Researcher: The target is the restriction alleviation protein Lar from Eubacteriales, or possibly one domain of it: MEIYEMIDLQDCPRCLGPSLLEEVDHGFYVTCMDCGCQSATFRYNNDEDKLEAAKKTAELWNTGKVIYTGYGD

The starting antibody Fv, numbered sequentially along its heavy (H:) and light (L:) chains, is: VH: QVQLVQSGAEVKKPGASVKVSCKASGYRFTYHVIHWVRQAPGQGLEWMGYILPENGYTKYNEKFKGKATMTSDTSASTAYMELSSLRSDDTAVYYCARWPFISLKEEYWGQGTTVTVSS VL: DIVMTQSPSTLSASVGDRVTITCKASQSAGRNLAWYQQKPGKAPKLLISDATSLQSGVPSRFSGSGSGTEFTLTISSLQPDDFATYFCQQNPGNRVTFGQGTKLEIK

The predicted pose of the binder on its target:
């Protein structure tokens, strides 16, 4: 089962726009496709930790913990 | 290996429409954004917008609103871009590309589709 | 909209030269700046992400610098394979903007 299928994301806590889970450089973050705000990035060191990093990122996002404000439209 | 393969070149008359396809392989198509970029002859790159296949969400560069329509077919792992009411200044190479939403580290491009609009 | 302005538009240089291409953003881009190389008839190829991060497989003669509104791409010793058009790109997340390009030609 893909990590993306195992992670449930709320809409953006800032603007209610759609959320996107992304993996870059062995880390996961969530971003808003409308306003560009994002969660903190959780990195993983091996495949066994990968899902947990994604879950931690999603938890921050789903509880409204946005630490960066991206360039918005 | 990630691969984006686009449909072949098109020659159209002004006022017609065209639909370009972008077939993806080597990754889970559903969960990754597809961008569309155009390049007119001898000109730079223009970002047209993106689509997320999972839910069909699109964002358009305002310049292309009403001109371009982006869709996808998850069962075929294919993204589409339709251009309507073609004009000669729509002549360009149209690329699909996959890159991460914020970071550009793992980018992949289709080979491009040439659309020529002439009377 | 953020406007990305490249200079020069065309640059003539010889093999072995050090060349520098500048990209200026109309608004601060932080470090969300990428550099692409494009050869005729080919899709763009990413060289540098996050202003300074060299992509895997890109020769070390390429380097990027800058932050905020002004960025540079440097080729320390120009090789025959480097004659191409170069684009900067800003992507702060939900919007992508390209510079107009710099054509690097053989002198």
């Amino acid at each position: 089962m893909e990590i993306y299928e195992m992670i449930d994301l709320q809409d953006c806590p800032r603007c209610l726009g759609p959320s996107l889970l992304e993996e870059v450089d062995h880390g996961f973050y969530v971003t808003c496709m409308d306003c560009g705000c994002q969660s903190a990035t959780f990195r993983y060191n091996n495949d066994e930790d990968k899902l947990e990093a994604a879950k931690k990122t999603a938890e921050l996002w789903n509880t409204g913990k946005v630490i960066y404000t991206g360039y918005g439209d | 290996q990630v691969q984006l393969v686009q449909s072949g070149a098109e020659v159209k008359k002004p006022g017609a429409s065209v639909k370009v396809s972008c077939k993806a392989s080597g990754y889970r198509f559903t969960y990754h954004v597809i961008h569309w970029v155009r390049q007119a002859p001898g000109q730079g790159l223009e970002w047209m917008g993106y689509i997320l296949p999972e839910n069909g969400y699109t964002k358009y560069n305002e310049k292309f609103k009403g001109k371009a329509t982006m869709t996808s077919d998850t069962s075929a792992s294919t993204a589409y871009m339709e251009l309507s009411s073609l004009r000669s200044d729509d002549t360009a190479v149209y690329y699909c590309a996959r890159w991460p939403f914020i970071s550009l580290k793992e980018e992949y491009w289709g080979q491009g589709t040439t659309v020529t609009v002439s009377s | 909209d953020i406007v990305m302005t490249q200079s020069p538009s065309t640059l003539s240089a010889s093999v072995g030269d050090r060349v520098t291409i500048t990209c200026k953003a109309s608004q601060s881009a932080g470090r969300n700046l990428a550099w692409y190389q494009q050869k005729p008839g080919k899709a763009p190829k990413l060289l540098i992400s996050d202003a300074t991060s060299l992509q895997s497989g890109v020769p070390s003669r390429f380097s990027g610098s800058g932050s905020g509104t002004e960025f540079t791409l440097t080729i320390s010793s120009l090789q025959p394979d480097d004659f191409a058009t170069y684009f900067c790109q800003q992507n702060p997340g939900n919007r992508v903007t390209f510079g107009q390009g710099t054509k690097l030609e053989i002198k």

Modeller: Every structure and outcome here reflects how a prediction model sees the interface, and none is a laboratory measurement.

Researcher: What does changing H:proline 100 to asparagine do?

Modeller: The proline, in CDR-H3, rests against target Val24. The mutant scores level with the starting design, which remains the baseline. Asparagine keeps that contact and also reaches target Glu22, with no evident benefit.

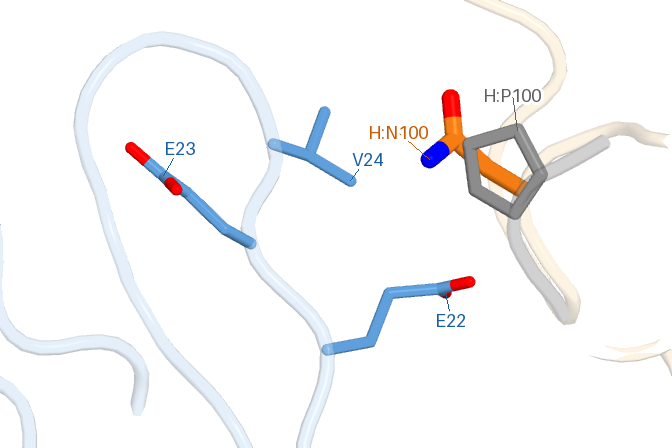
H:proline 100 to asparagine, with the old side chain in gray, the new one in orange, and target Glu22, Glu23 and Val24 in blue. Here and below, any dashes link polar atoms that lie close in one sampled model; some don't hold up in repeat predictions, and the text doesn't count them.

Researcher: And L:asparagine 94 to histidine?

Modeller: This CDR-L3 asparagine hydrogen-bonds to the backbone of target Asp34. The mutant scores above the baseline and replaces it. Histidine only grazes target Met33, Asp34 and Asp73, and H:Ile102 loses its backbone hydrogen bond to target Glu22, so the contacts don't explain the gain.

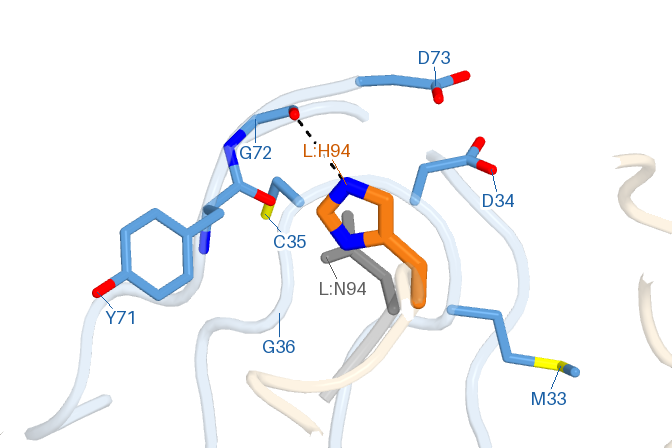
L:asparagine 94 to histidine, near target Met33, Asp34, Tyr71 and Asp73.

Researcher: What about H:arginine 28 to histidine together with H:glutamate 107 to valine?

Modeller: The arginine, in CDR-H1, lies against target Glu2 and forms salt bridges with it and Glu5. The glutamate, in CDR-H3, has no stable contact with the target. Scoring above the baseline, this pair is carried forward. Histidine still touches target Glu2, but the salt bridges go, as does the hydrogen bond from H:Tyr31 to target Glu5. Valine makes no lasting contact either. Those salt bridges appear dispensable, though the source of the gain is unclear.

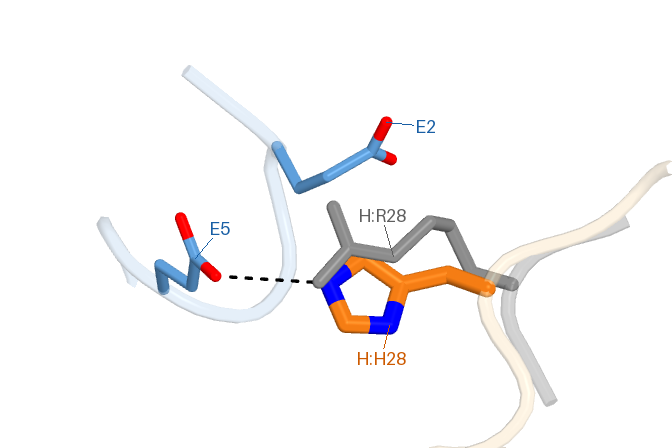
H:arginine 28 to histidine, beside target Glu2 and Glu5.

Researcher: How does H:histidine 32 to phenylalanine fare?

Modeller: This CDR-H1 histidine just brushes target Tyr4. The mutant scores below the baseline, so histidine stays. Phenylalanine makes equally little contact. Elsewhere, H:Tyr31 regains its bond to target Glu5, while H:Pro100 loses a contact with target Glu22. That exchange gives no clear reason, although the smaller, polar ring may suit the loop better.

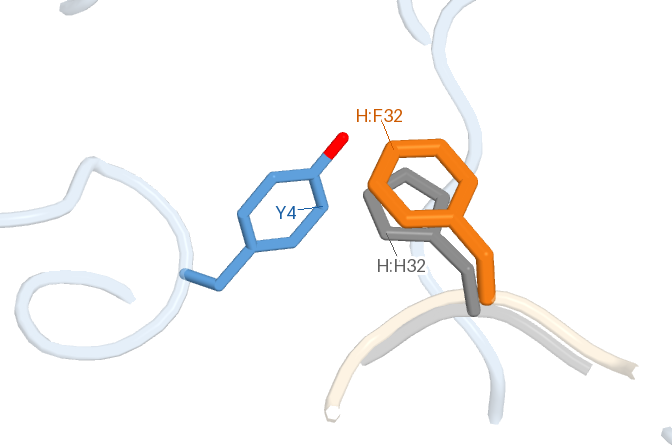
H:histidine 32 to phenylalanine, next to target Tyr4.

Researcher: Suppose H:valine 33 to glutamine is combined with H:leucine 52 to phenylalanine.

Modeller: The leucine, in CDR-H2, sits against target Leu20 and Met33, which the CDR-H1 valine touches only lightly. The combination scores far below the baseline and is dropped. The antibody can no longer be placed reliably on the target, so there are no new contacts to interpret. A bulky ring or a polar amide could each disturb this hydrophobic patch, and their effects can't be separated here.

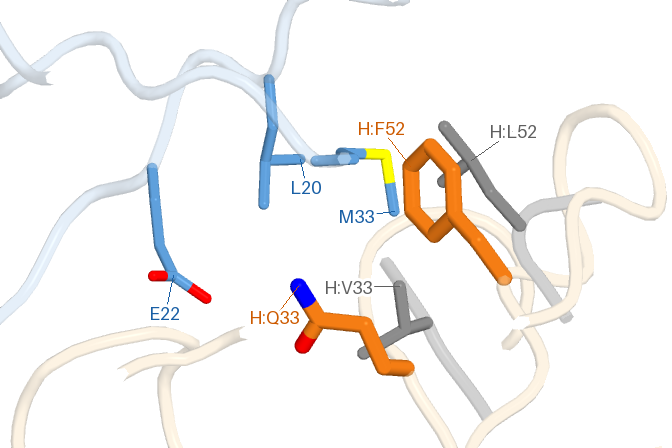
H:valine 33 to glutamine and H:leucine 52 to phenylalanine, with target Leu20, Glu22 and Met33.

Researcher: What happens with H:phenylalanine 101 to leucine and H:isoleucine 102 to leucine?

Modeller: Both are in CDR-H3. The phenylalanine covers target Leu20, Thr31 and Met33 and makes a backbone hydrogen bond to Glu22, while the isoleucine meets target Tyr29 and Thr31. This mutant scores above the baseline and takes its place.

H:Leu101 keeps the ring's contacts and adds packing against target Glu22. H:Leu102 keeps its predecessor's partners, reaches target Gln38 and makes a backbone hydrogen bond to target Tyr29. Hydrogen bonds also appear from H:Tyr31 to target Glu5 and from H:Lys59 to the backbone of target Asp34, although H:Pro100 loses contact with target Glu22. The leucines probably let the loop settle more closely onto the target's strands, but the credit belongs to the pair.

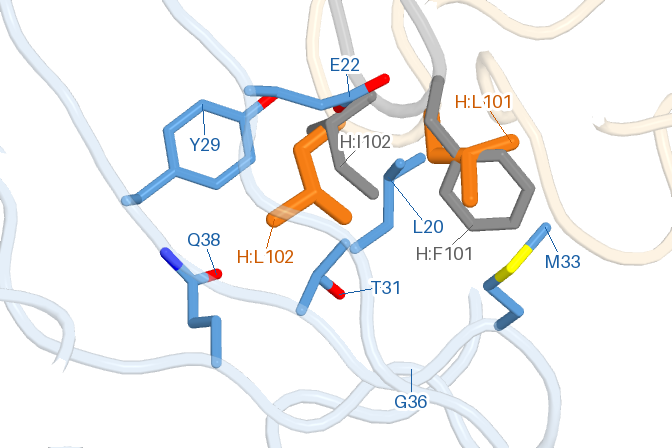
H:phenylalanine 101 to leucine and H:isoleucine 102 to leucine, among target Leu20, Glu22, Tyr29, Thr31, Met33 and Gln38.

Researcher: And H:tyrosine 31 to isoleucine with H:tyrosine 50 to phenylalanine?

Modeller: H:Tyr31, in CDR-H1, leans on the target's helical Tyr4 and Glu5 and hydrogen-bonds to the latter. H:Tyr50, in CDR-H2, contacts target Met33 and bonds to its backbone. The mutant scores about the same as the baseline, and both tyrosines stay. Isoleucine retains only target Tyr4, and phenylalanine retains the packing on Met33. Both hydrogen bonds vanish, suggesting that packing matters more at these positions.

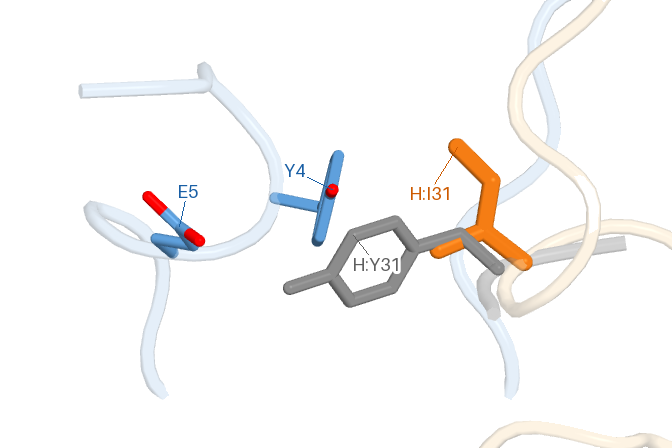
H:tyrosine 31 to isoleucine, beside target Tyr4 and Glu5.

Researcher: What of H:leucine 101 to phenylalanine plus L:asparagine 91 to glycine?

Modeller: The leucine contacts target Leu20, Glu22, Thr31 and Met33, and the asparagine, in CDR-L3, lies against target Tyr71. Together the substitutions score far below the baseline, which stands. Phenylalanine keeps the backbone bond to target Glu22 but stops packing against it, and glycine has no side chain to offer Tyr71. H:Lys59 loses its bond to target Asp34, while L:His94 gains one to the backbone of target Met33. Lost packing at either site, or glycine's extra flexibility, could be responsible.

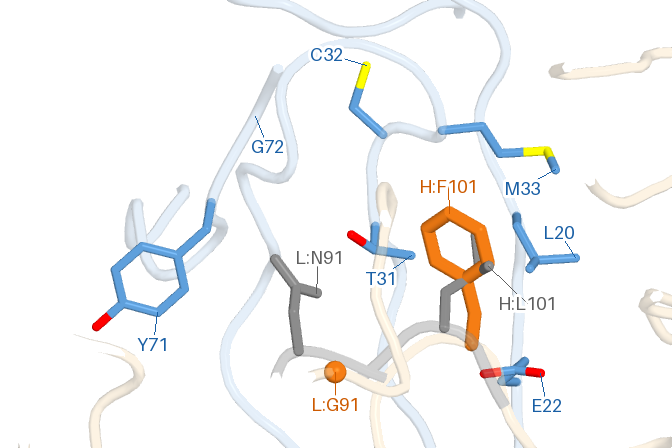
H:leucine 101 to phenylalanine and L:asparagine 91 to glycine, with target Leu20, Glu22, Thr31, Met33 and Tyr71.

Researcher: How about H:leucine 101 to threonine with L:serine 28 to threonine?

Modeller: The leucine spans that same patch, and the CDR-L1 serine has no consistent target partner. The result scores below the baseline and isn't kept. H:Thr101 holds on to target Glu22 and adds a hydrogen bond to it, but gives up Leu20, Thr31 and Met33. L:Thr28 skims target Tyr71, where L:Pro92 takes over the packing from L:His94, which now bonds to the backbone of target Cys32. The new polar contacts apparently don't repay the lost hydrophobic coverage, though the light-chain substitution may contribute.

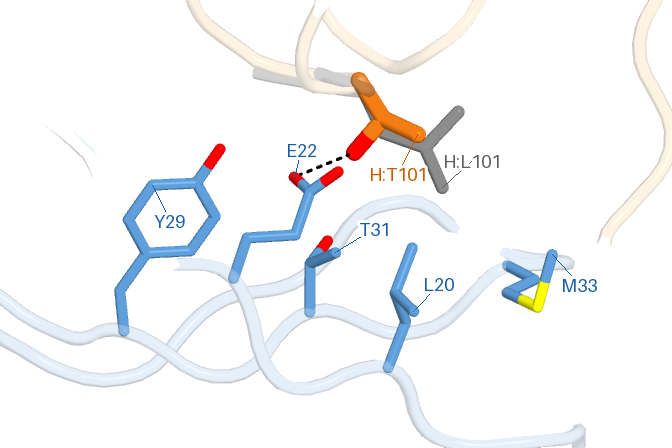
H:leucine 101 to threonine, near target Leu20, Glu22, Thr31 and Met33.

Researcher: What does H:valine 33 to leucine give?

Modeller: The valine is at the fringe of target Leu20 and Met33. This mutant scores on a par with the baseline, so valine remains. Leucine makes fuller contact with target Leu20, and H:Tyr31 picks up target Glu2. There seems to be room for a longer aliphatic side chain, but no need for one.

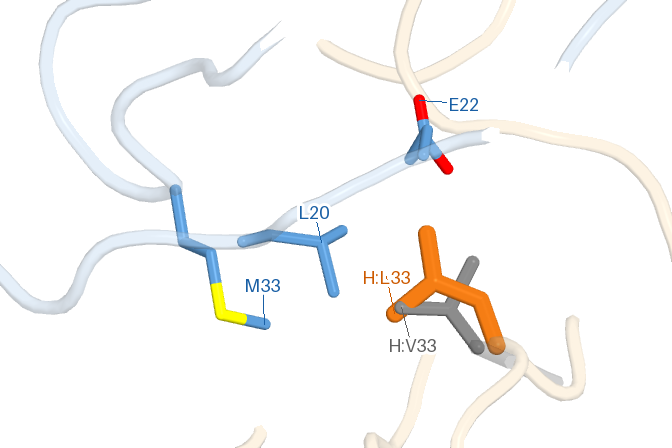
H:valine 33 to leucine, with target Leu20, Glu22 and Met33.

Researcher: And H:histidine 28 to threonine alongside H:leucine 101 to phenylalanine?

Modeller: In the current baseline, the histidine both touches and hydrogen-bonds to target Glu2, while the leucine lies across target Leu20, Glu22, Thr31 and Met33. The pair scores far below the baseline and is set aside. Threonine preserves the histidine's interactions. Phenylalanine reaches target Tyr71 but again loses packing on Glu22. H:Lys59 also loses its bond to target Asp34, and H:Leu102 leaves target Gln38. Both mutants restoring this ring fall steeply, making it the likely cause, although neither tests it alone.

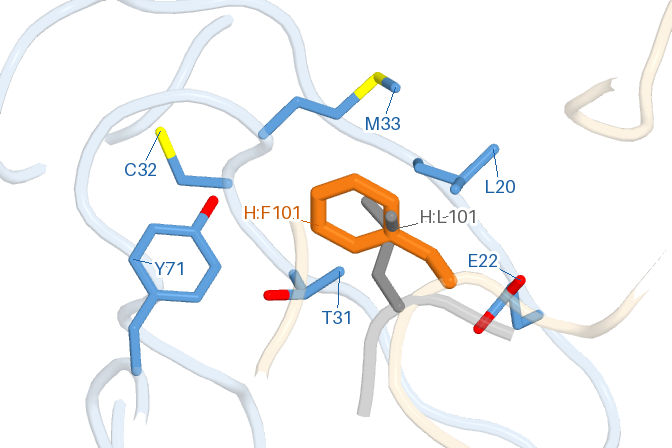
H:leucine 101 to phenylalanine, among target Leu20, Glu22, Thr31, Met33 and Tyr71.

Researcher: Take H:tyrosine 31 to valine with H:leucine 102 to glutamate.

Modeller: The tyrosine engages target Tyr4 and Glu5, and the leucine meets target Tyr29, Thr31 and Gln38. Scoring below the baseline, this mutant goes no further. Valine keeps only Tyr4. Glutamate preserves the leucine's contacts and adds a hydrogen bond to target Thr31. Meanwhile H:Glu106 settles against target Val24, and L:Ile2 replaces L:His94 against target Tyr71. Since isoleucine appears tolerated at H:31, the likelier cost is partly burying a charge at H:102, but that remains an inference.

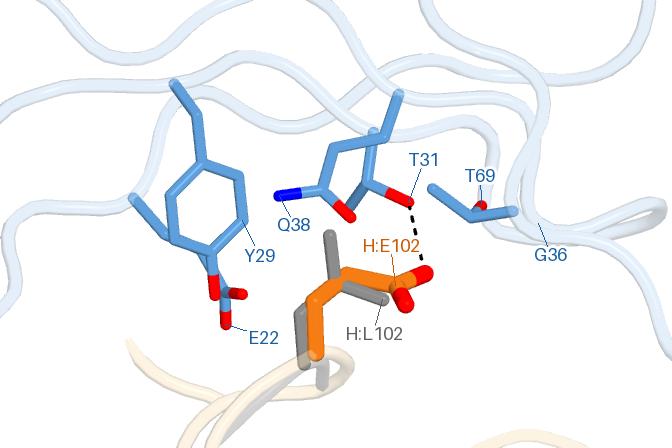
H:leucine 102 to glutamate, near target Glu22, Tyr29, Thr31 and Gln38.

Researcher: What follows from H:lysine 59 to leucine and H:proline 100 to tyrosine?

Modeller: The lysine, in CDR-H2, hydrogen-bonds to the backbone of target Asp34, and the proline rests on target Val24. This combination scores far below the baseline, leaving it unchanged. No dependable arrangement of the complex emerges. Leucine can't supply the lysine's hydrogen bond, and tyrosine may crowd a site that accepts the smaller asparagine. Either could account for the drop.

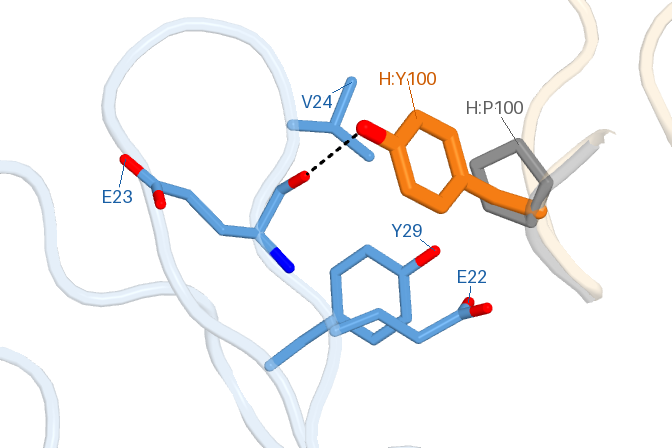
H:proline 100 to tyrosine, with target Glu22, Glu23, Val24 and Tyr29.

Researcher: What about H:leucine 52 to isoleucine?

Modeller: The leucine nestles against target Leu20 and Met33. The mutant scores far below the baseline and is discarded. Its position on the target is too uncertain for contacts to be assigned. Isoleucine has the same size and similar hydrophobicity but branches closer to the backbone, so this site probably depends on side-chain shape.

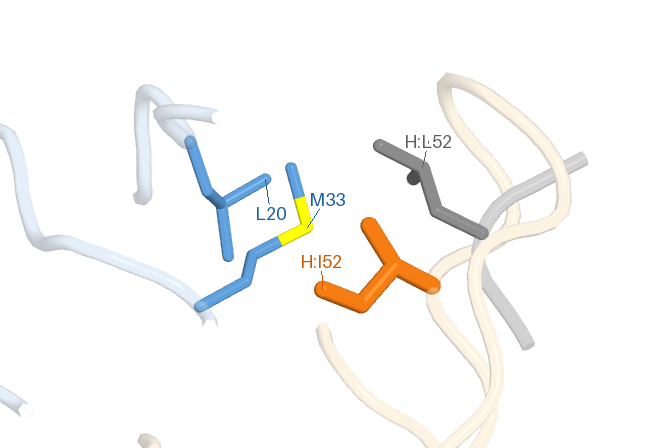
H:leucine 52 to isoleucine, beside target Leu20 and Met33.

Researcher: And H:tyrosine 57 to proline with H:lysine 59 to arginine?

Modeller: This CDR-H2 tyrosine lies over target Pro18 and Met33, while the lysine bonds to the backbone of target Asp34. The pair scores far below the baseline, so neither is adopted. Proline still touches both of the tyrosine's partners, and arginine trades the backbone bond for a salt bridge with Asp34. H:Tyr31 loses its bond to target Glu5. These changes hardly explain so large a fall, though proline may distort the loop.

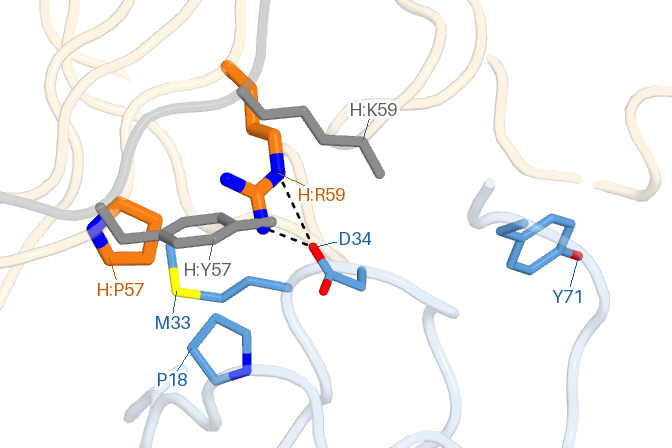
H:tyrosine 57 to proline and H:lysine 59 to arginine, near target Pro18, Met33, Asp34 and Tyr71.

Researcher: How does H:leucine 52 to aspartate compare?

Modeller: Again, the leucine's partners are target Leu20 and Met33. Aspartate scores far below the baseline, and leucine stays. The prediction offers no trustworthy placement of the antibody. A short, charged side chain plausibly suits those nonpolar neighbours poorly, although isoleucine shows that hydrophobicity alone isn't enough.

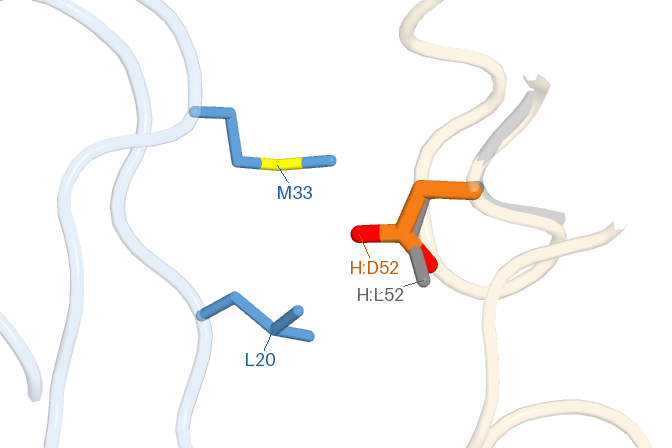
H:leucine 52 to aspartate, next to target Leu20 and Met33.

Researcher: What does H:glutamate 106 to aspartate do?

Modeller: This CDR-H3 glutamate makes only glancing contact with target Glu23, Val24 and Asp25. The mutant scores roughly even with the baseline, which is retained. The shorter aspartate brushes only Glu23, and H:Lys105 gains packing against target Asp25. The position seems peripheral enough to tolerate the shortening.

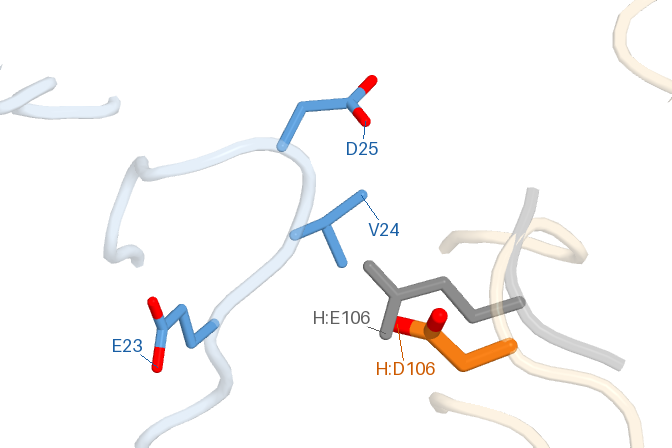
H:glutamate 106 to aspartate, with target Glu23, Val24 and Asp25.

Researcher: Which design comes out best overall?

Modeller: It carries L:asparagine 94 to histidine, H:arginine 28 to histidine, H:glutamate 107 to valine, H:phenylalanine 101 to leucine and H:isoleucine 102 to leucine. It scores far above the start, and its interface is predicted with confidence. Its sequence is: VH: QVQLVQSGAEVKKPGASVKVSCKASGYHFTYHVIHWVRQAPGQGLEWMGYILPENGYTKYNEKFKGKATMTSDTSASTAYMELSSLRSDDTAVYYCARWPLLSLKEVYWGQGTTVTVSS VL: DIVMTQSPSTLSASVGDRVTITCKASQSAGRNLAWYQQKPGKAPKLLISDATSLQSGVPSRFSGSGSGTEFTLTISSLQPDDFATYFCQQNPGHRVTFGQGTKLEIK

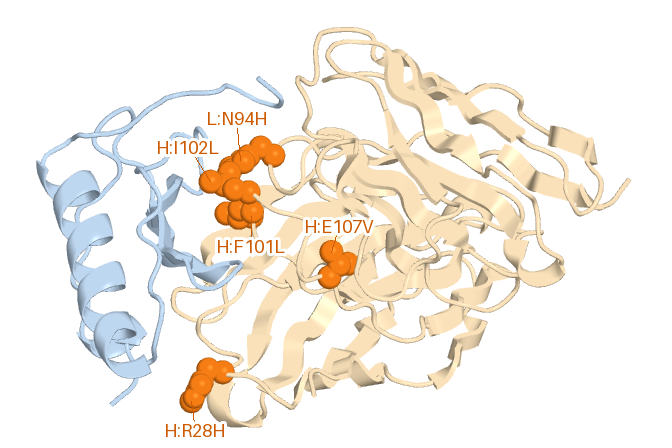
The whole final complex, with the target in pale blue, the binder in pale orange and side chains that differ from the start as orange spheres.

Researcher: So what does this target want from a binder?

Modeller: The predictions favor closely fitted hydrophobic side chains over the target's strands and neighbouring Met33. The clearest case is H:Leu52 against target Leu20 and Met33. Leucines at H:101 and H:102 are favored as a pair, extending the coverage to target Glu22, Tyr29, Thr31 and Gln38 while making backbone hydrogen bonds.

Around that core, the favored design places H:Tyr50 and H:Tyr57 on target Met33, H:Lys59 at the backbone of target Asp34, and L:Asn91 and L:His94 against target Tyr71. That histidine also meets target Met33 and Gly36. H:Pro100, H:Ser103 and H:Lys105 gather around target Val24, with the lysine forming a salt bridge to target Asp25. Toward the target's N-terminus, H:His28 and H:Tyr31 add contacts, but salt bridges there look unnecessary.

The predictions argue against changing the branching or adding charge at H:52, and against phenylalanine at H:32. With less certainty, because the substitutions come in pairs, they disfavor phenylalanine or threonine at H:101, glutamate at H:102, proline at H:57, a bulky ring at H:52 or H:100, and replacing H:Lys59 or L:Asn91. Overall, they favor preserving the fit of the hydrophobic core over adding hydrogen bonds or salt bridges.